Biochemist: A lone histidine sits among the alanines and acidic residues of this site. The target is a y4mF family transcriptional regulator from Pseudomonadaceae, or possibly one domain of it, and the binder is an antibody Fv.

Target: MTPEQCAAARALLRWDQATLAEHAGVTRQTISSFERGARTLHPASHDGVEAAFIAAGVEFVENRGVILAKEEE

Starting design: VH: QVQLQQPGAELVKPGASVKLSCKASGYTFTDRNMHWVKQRPGHGLEWIGEIDPKYGETNYNEKIQKKATLTADKSSSTAFMQLSSLTSEDSAVYYCARSYPKNLIYVWGAGTTVTVSS VL: DILLTQSPAILSVSPGERVSFSCRASQSVGAFLHWYQQRTNGSPRLLIKYAKYSVSGIPSRFSGSGSGTDFTLSINSVESEDIANYYCQQNRQLPYTFGSGTKLEIK

Structure prediction before any mutation:
């Protein structure tokens, strides 16, 4: 997951950085720094952020895009 | 309501093949992957593989020795698993399960009990 | 392959007690760990997705926690309908694998 994919995934879900941080168990500053390209995510934080998006219905396409799946029901 | 219909039982002889069906309803069949899971008494749950019914693309558990072949028929919204060269080790309950969206095994069929006996 | 080890194999508790199920992965699966319930003669039912996220239609007494290699499913007040086998499952990498299972019994 790239910083751009993270920002795009948030936009698809209409989540701000604080909302994502709460779901992923990280700080908002961690998300902000990652999305600006200022810092990378530790593997555990990266997995937590990806899992939050995927649990909400986001699919990542390689390093180039994101798709929002239909509601689970 | 999402439903996956499986026949309840299949009795087959050793060395034969069987084709198990899983008829889907209540969702767009091509939007989700179909997974297959084996359950033997005393051996828990074992992932067999998955199929993307839109493109026919599959992933198999390679440790299970190409026993299974997964196919899907879009016109009937039915996924199939063919098991070949059956032995007593293949006697099990076989579940189909729909994903959400692709990789989370979510809605399960009732399972088909396959009994391999002479 | 990622081995998921569940302990103990059997939990025996009284109604209303809190119970916790353990799942340990042989290597990190991040948050890509899910929990299923299977009642006698029933199909598995998804309880908790991605370690901690709730599933529609599942009672709120079920919760999950953990990441990496150590995961816990909890029932905060066990009911008689919770008698079942409980399995963890990872989809971090192929092949997907299930845990050995823990059977919940009510005294």
């Amino acid at each position: 997951m790239t910083p751009e994919q993270c920002a795009a995934a948030r936009a698809l879900l209409r989540w701000d950085q604080a909302t994502l941080a709460e779901h992923a168990g990280v700080t908002r500053q961690t998300i902000s720094s990652f999305e600006r390209g200022a810092r990378t995510l530790h593997p555990a934080s990266h997995d937590g952020v990806e899992a939050a998006f995927i649990a909400a219905g986001v699919e990542f396409v390689e390093n180039r895009g994101v798709i929002l799946a239909k509601e689970e029901e | 309501q999402v439903q996956l219909q499986q026949p309840g039982a299949e009795l087959v002889k050793p060395g034969a093949s069987v084709k198990l069906s899983c008829k889907a309803s209540g969702y767009t069949f091509t939007d989700r992957n179909m997974h297959w899971v084996k359950q033997r008494p005393g051996h828990g749950l074992e992932w067999i593989g998955e199929i993307d019914p839109k493109y026919g693309e599959t992933n198999y558990n390679e440790k299970i020795q190409k026993k299974a072949t997964l196919t899907a028929d879009k016109s009937s919204s039915t996924a199939f698993m063919q098991l070949s060269s059956l032995t007593s080790e293949d006697s099990a309950v076989y579940y189909c399960a729909r994903s959400y969206p692709k990789n989370l095994i979510y809605v399960w069929g009732a399972g088909t009990t396959v009994t391999v006996s002479s | 392959d990622i081995l998921l080890t569940q302990s103990p194999a059997i939990l025996s508790v009284s109604p209303g007690e809190r119970v916790s199920f353990s799942c340990r992965a042989s290597q990190s699966v991040g948050a890509f760990l899910h929990w299923y319930q299977q009642r006698t003669n029933g199909s598995p039912r998804l309880l908790i997705k991605y370690a901690k996220y709730s599933v529609s239609g599942i009672p709120s007494r079920f919760s999950g926690s953990g990441s990496g290699t150590d995961f816990t499913l909890s029932i905060n007040s066990v009911e008689s309908e919770d008698i079942a086998n409980y399995y963890c499952q990872q989809n971090r990498q192929l092949p997907y694998t299930f845990g050995s299972g823990t059977k919940l019994e009510i005294k």

How do they meet?

Structural biologist: Every structure and outcome here is predicted, and none is measured. Numbering is sequential along each chain, and residues without a VH or VL label are the target's. VL covers a helical face bearing Ala51, Ile54 and Ala55, and reaches His23 and Asp47. VH meets Glu59 and the tail around Lys70.

Biochemist: What does the first step, VH Y100W + VL Y50F + VL R92K, do?

Structural biologist: It is predicted to strengthen binding and becomes the best design so far. In CDR-H3, VH Tyr100 lay against Glu72. The tryptophan instead spreads over Ala55, Ala56, Gly57 and Glu71, keeping a hydrogen bond to the Lys70 backbone. Such small residues plausibly leave room for a broad ring. Both VL replacements preserve their contacts, and this step cannot apportion the credit.

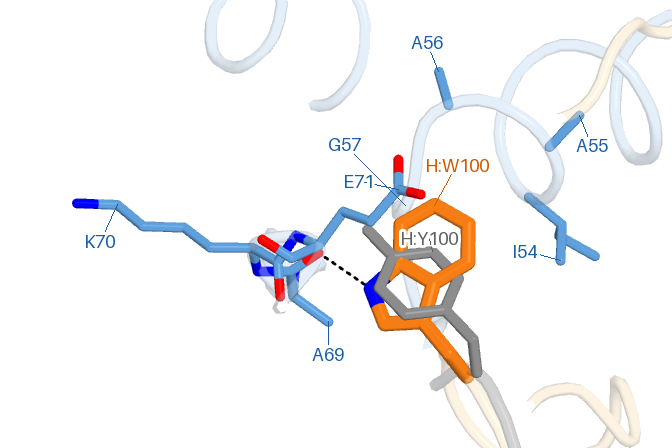
VH Y100W near Ala55, Gly57 and Lys70, with the old side chain gray, the new one orange and target residues blue. Only one of the repeated predictions is pictured each time, with dashes for its possible hydrogen bonds; the text follows the consensus of the predictions, so the two can differ.

Biochemist: With those in place, what about VL K49R?

Structural biologist: It is expected to hurt, so the lysine stays. Both side chains at this framework position hydrogen-bond to the Ala55 backbone, but only lysine also rests against that residue. The bulkier arginine tip may fit less snugly.

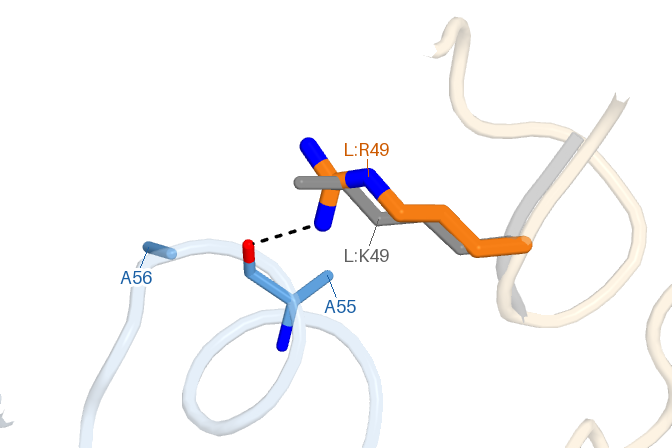
VL K49R beside Ala55 and Ala56.

Biochemist: And VL S56R?

Structural biologist: That outperforms in silico and is kept. The CDR-L2 serine only grazed Glu71 and Glu73. Arginine lies along Glu71, forms a salt bridge with it and hydrogen-bonds to the Glu72 backbone. A long, positive side chain seems well matched to this acidic tail.

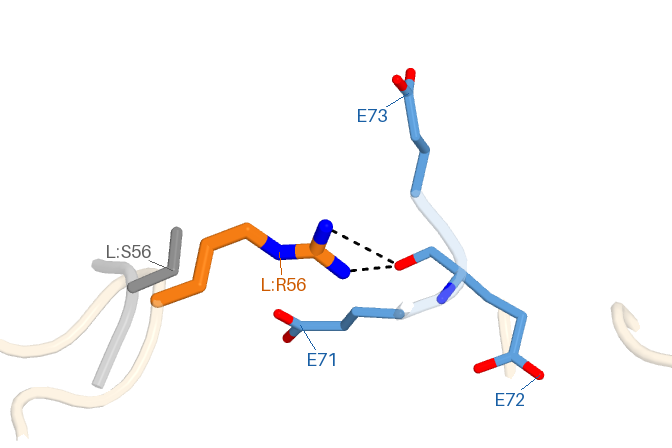
VL S56R with Glu71, Glu72 and Glu73.

Biochemist: How does VL G30K + VL F50V + VL K92H fare?

Structural biologist: It is less likely to bind, by the model, and is dropped. VL Lys30 gains a salt bridge to Asp47 while VL His92 gives one up. VL Val50 still touches Ala51 and Ala55 but misses Ile54, which the phenylalanine reached. Thinner hydrophobic coverage could be the cost, though no mutation is isolated.

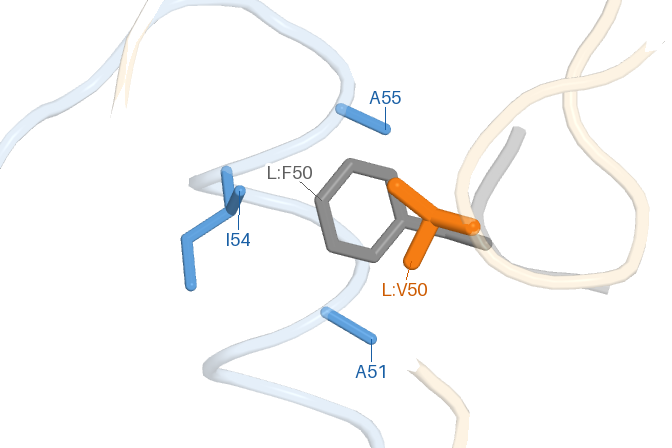
VL F50V facing Ala51, Ile54 and Ala55.

Biochemist: Take VH K102H + VL R56S.

Structural biologist: The pair is predicted to weaken binding greatly, and neither is kept. VH position 102 trades a faint contact with Glu59 for one with Ile54. The restored VL serine loses the Glu71 salt bridge and the Glu72 backbone bond. That agrees with the earlier gain from arginine, although the histidine may contribute too.

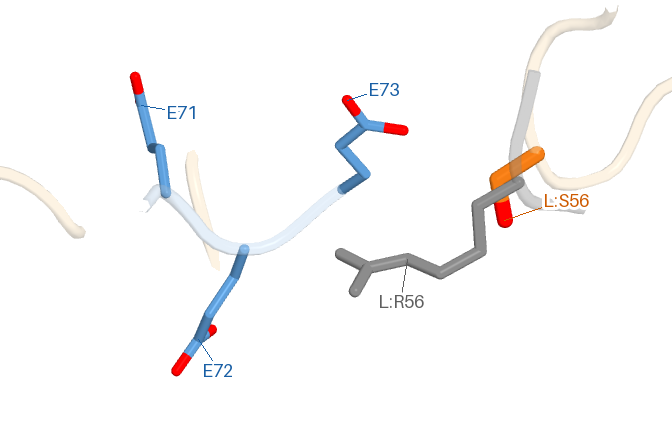
VL R56S alongside Glu71, Glu72 and Glu73.

Biochemist: What happens with VL A31E + VL K52L + VL R56Y?

Structural biologist: It underperforms badly in silico and is set aside. VL Glu31 finds the Gly48 backbone, but VL Leu52 cannot make the lysine's hydrogen bond to the His23 backbone. VL Tyr56 leans on Glu73 instead of pairing with Glu71, and VH Arg32 loses its hold on Lys70 and Glu72. Removing two positive charges and adding a negative one probably suits this acidic site poorly.

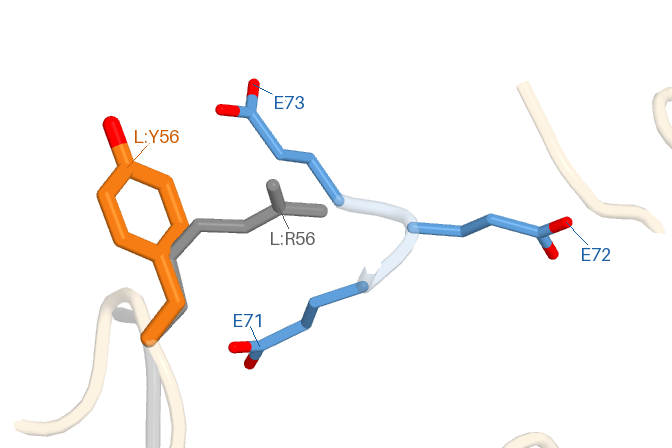
VL R56Y near Glu71, Glu72 and Glu73.

Biochemist: And VH R32Y + VH W100A?

Structural biologist: These are expected to hurt severely, so both are discarded. VH Arg32, in CDR-H1, bonded to the Lys70 backbone and paired with Glu72, while VH Trp100 covered Gly57 and Ala69 through Glu71. The variant cannot be placed reliably, so its contacts are unknown. Losing both a charge and a large ring may leave too little to hold the tail.

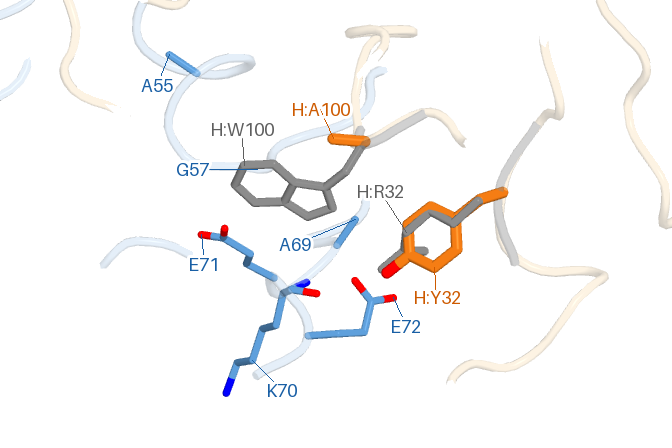
VH R32Y + VH W100A overlaid on the earlier design's pose, near Gly57, Lys70 and Glu72.

Biochemist: What does VL Y53F do?

Structural biologist: It is expected to help, and it joins the best design so far. The CDR-L2 ring still rests against His23, Ala52 and Ala55, giving up only its hydrogen bond to the His23 backbone. The contacts alone do not explain the gain. Perhaps burying the hydroxyl costs more than that bond repays.

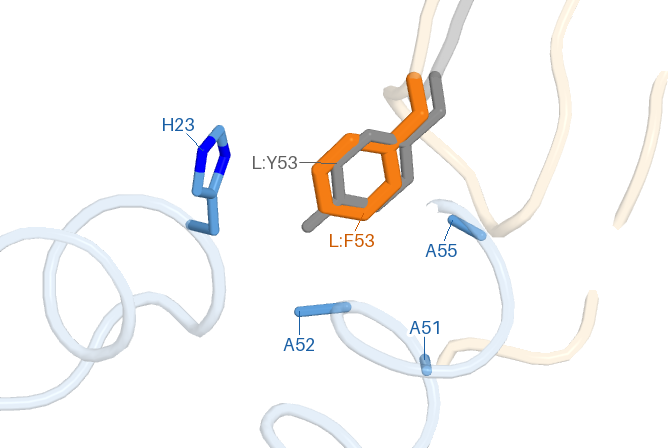
VL Y53F against His23, Ala52 and Ala55.

Biochemist: How about VH W100N + VL F50N?

Structural biologist: That design is far less likely to bind, by the model, and is rejected. The tryptophan spanned Ala56, Gly57 and the start of the tail, and the phenylalanine covered Ala51, Ile54 and Ala55. No dependable binding arrangement emerges with the asparagines. Small polar side chains presumably cannot replace that much nonpolar surface.

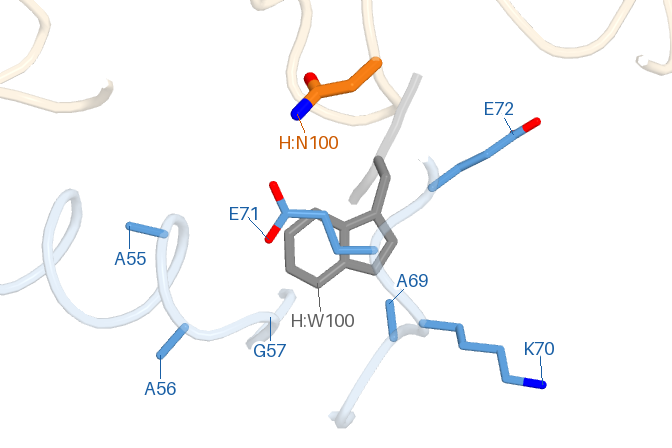
VH W100N near Ala56, Gly57, Ala69 and Glu71.

Biochemist: Next is VH R98S + VH Y106F.

Structural biologist: Binding is predicted to weaken sharply, so the originals remain. In CDR-H3, VH Ser98 loses the arginine's salt bridge to Glu72. VH Phe106 loses the tyrosine's hydrogen bond and packing with Glu71, and merely brushes Glu72. VH Val2 and VH Tyr27 also part from Glu72. Both glutamates lose a polar partner, which likely loosens the tail.

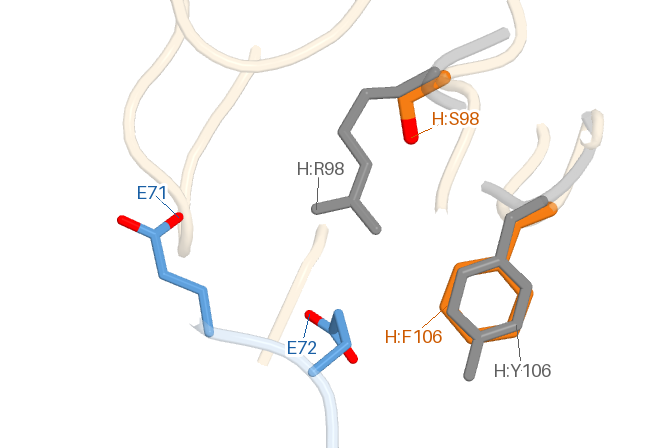
VH R98S + VH Y106F with Glu71 and Glu72.

Biochemist: What of VH N33D + VH W100Y + VL A31L?

Structural biologist: It underperforms in silico and is not carried forward. VH position 33 makes no lasting contact either way, and VL Leu31 settles against Ala51. VH Tyr100 bonds to the tail's backbone but leaves Ala56 and Gly57, which tryptophan covered. The salt bridge from VL Lys92 to Asp47 also goes. Either loss could matter, as could the added negative charge.

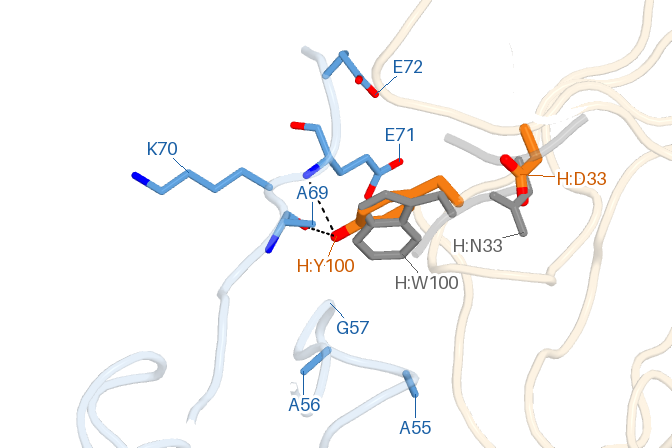
VH N33D + VH W100Y, with Ala56, Gly57 and Ala69 through Glu72.

Biochemist: And VL F50Y by itself?

Structural biologist: It is expected to hurt, so phenylalanine stays. Both rings touch Ala51, Ile54 and Ala55, and the hydroxyl finds no target partner. Nearby, VH Pro101 leaves Ile54 and VL Arg56 loses its Glu72 backbone bond. This step isolates a preference for the plain ring, probably because the patch is nonpolar.

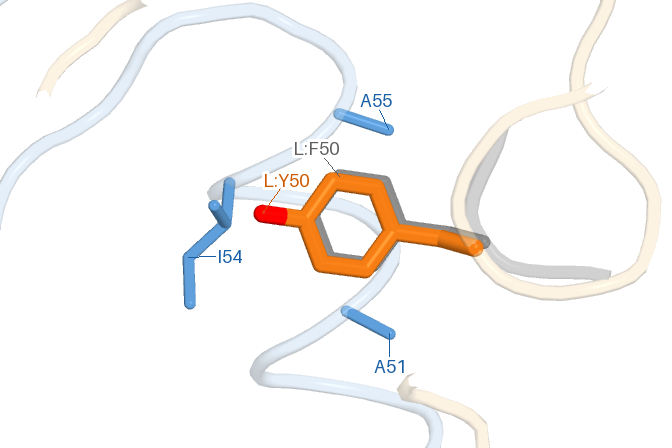
VL F50Y over Ala51, Ile54 and Ala55.

Biochemist: Where does VH G26H + VH R98K lead?

Structural biologist: It is more likely to bind, by the model, and becomes the best design so far. VH Gly26 skimmed Glu72, and the histidine has no stable target contact. VH Lys98 keeps the Glu72 salt bridge and now also lies against that residue, while VH Lys102 settles on Glu59. A closer lysine fit is plausible, but the two mutations are not separated.

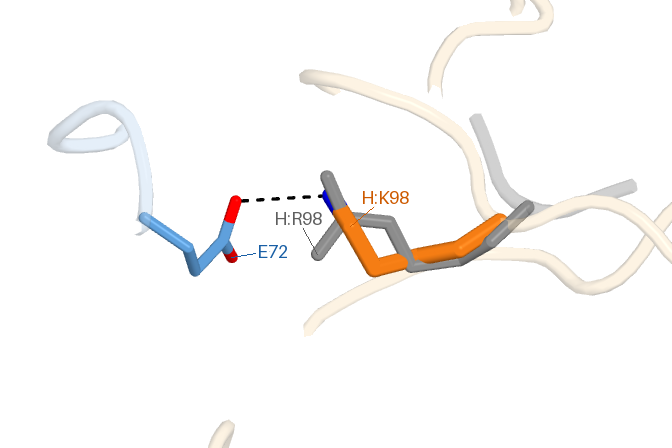
VH R98K beside Glu72.

Biochemist: Consider VH Y27F + VH Y106R + VL F32Y.

Structural biologist: Together they are predicted to weaken binding markedly, and none is retained. VH Phe27 loses the tyrosine's contact with Glu72. VH Arg106 swaps a hydrogen bond and packing for a salt bridge with Glu71. VL Tyr32 bonds to Glu50 but leaves Ile54, and VH Trp100 comes off Ala56 and Gly57. The new polar contacts apparently cannot repay the lost packing.

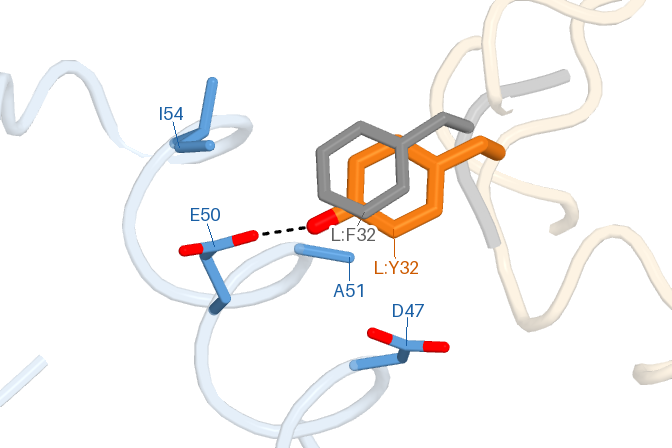
VL F32Y among Asp47, Glu50 and Ile54.

Biochemist: And VH R32K + VL G30R + VL F53M?

Structural biologist: That underperforms by a wide margin in silico and is dropped. VH Lys32 keeps the charge but loses the arginine's bonds to Lys70 and Glu72. VL Arg30 gains salt bridges to Asp47 and Glu50, while VL Met53 retains Ala52 and Ala55 but loses His23. Arginine's reach and the ring's shape may both matter more than extra charge pairs.

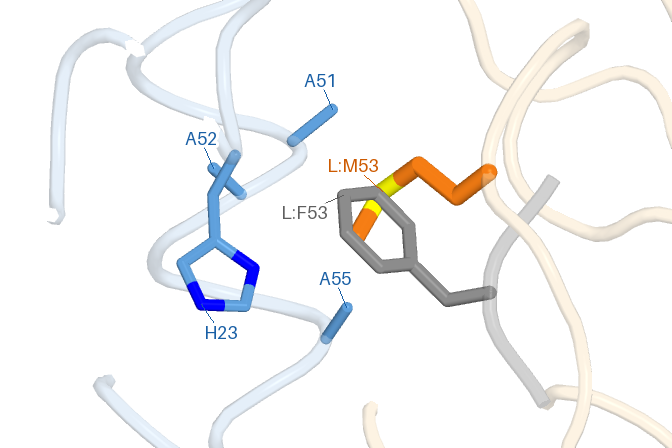
VL F53M near His23, Ala52 and Ala55.

Biochemist: Which design is best overall?

Structural biologist: The one carrying VH G26H + VH R98K + VH Y100W + VL Y50F + VL Y53F + VL S56R + VL R92K. It is predicted to bind far better than the start, with a confidently modelled interface.

Final design: VH: QVQLQQPGAELVKPGASVKLSCKASHYTFTDRNMHWVKQRPGHGLEWIGEIDPKYGETNYNEKIQKKATLTADKSSSTAFMQLSSLTSEDSAVYYCAKSWPKNLIYVWGAGTTVTVSS VL: DILLTQSPAILSVSPGERVSFSCRASQSVGAFLHWYQQRTNGSPRLLIKFAKFSVRGIPSRFSGSGSGTDFTLSINSVESEDIANYYCQQNKQLPYTFGSGTKLEIK

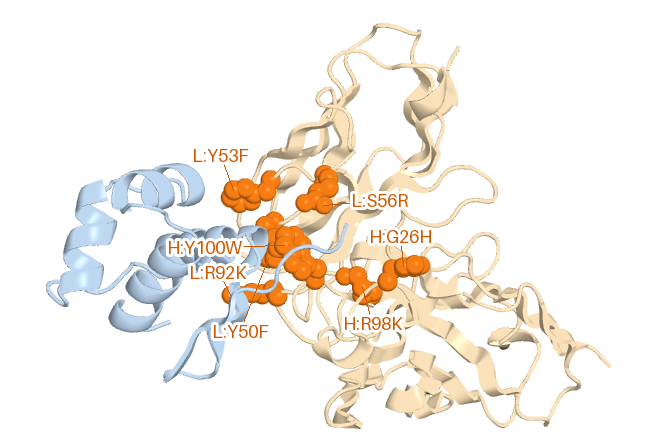
The whole final complex, with the target pale blue, the binder pale orange and side chains that differ from the start as orange spheres.

Biochemist: So what does this target want from a binder?

Structural biologist: The predictions favor nonpolar rings on the helical face and positive or hydrogen-bonding partners for the acidic tail. Single mutations give the clearest support: phenylalanine at VL 50 and VL 53 over the alanine-rich patch, lysine at VL 49 against Ala55, and arginine at VL 56 for Glu71.

Combined mutations suggest keeping VH Trp100 across Gly57 and the tail, VH Arg32 and VH Lys98 at Glu72, and VH Tyr106 at Glu71. They also point to VL Phe32 on Ile54, VL Lys52 at His23 and VL Lys92 at Asp47.

The predictions argue against shrinking the central rings, adding hydroxyls over the nonpolar patch or removing the tail's polar partners. Arginine and lysine should not be assumed interchangeable, and designs that gain salt bridges while giving up established packing are expected to do worse.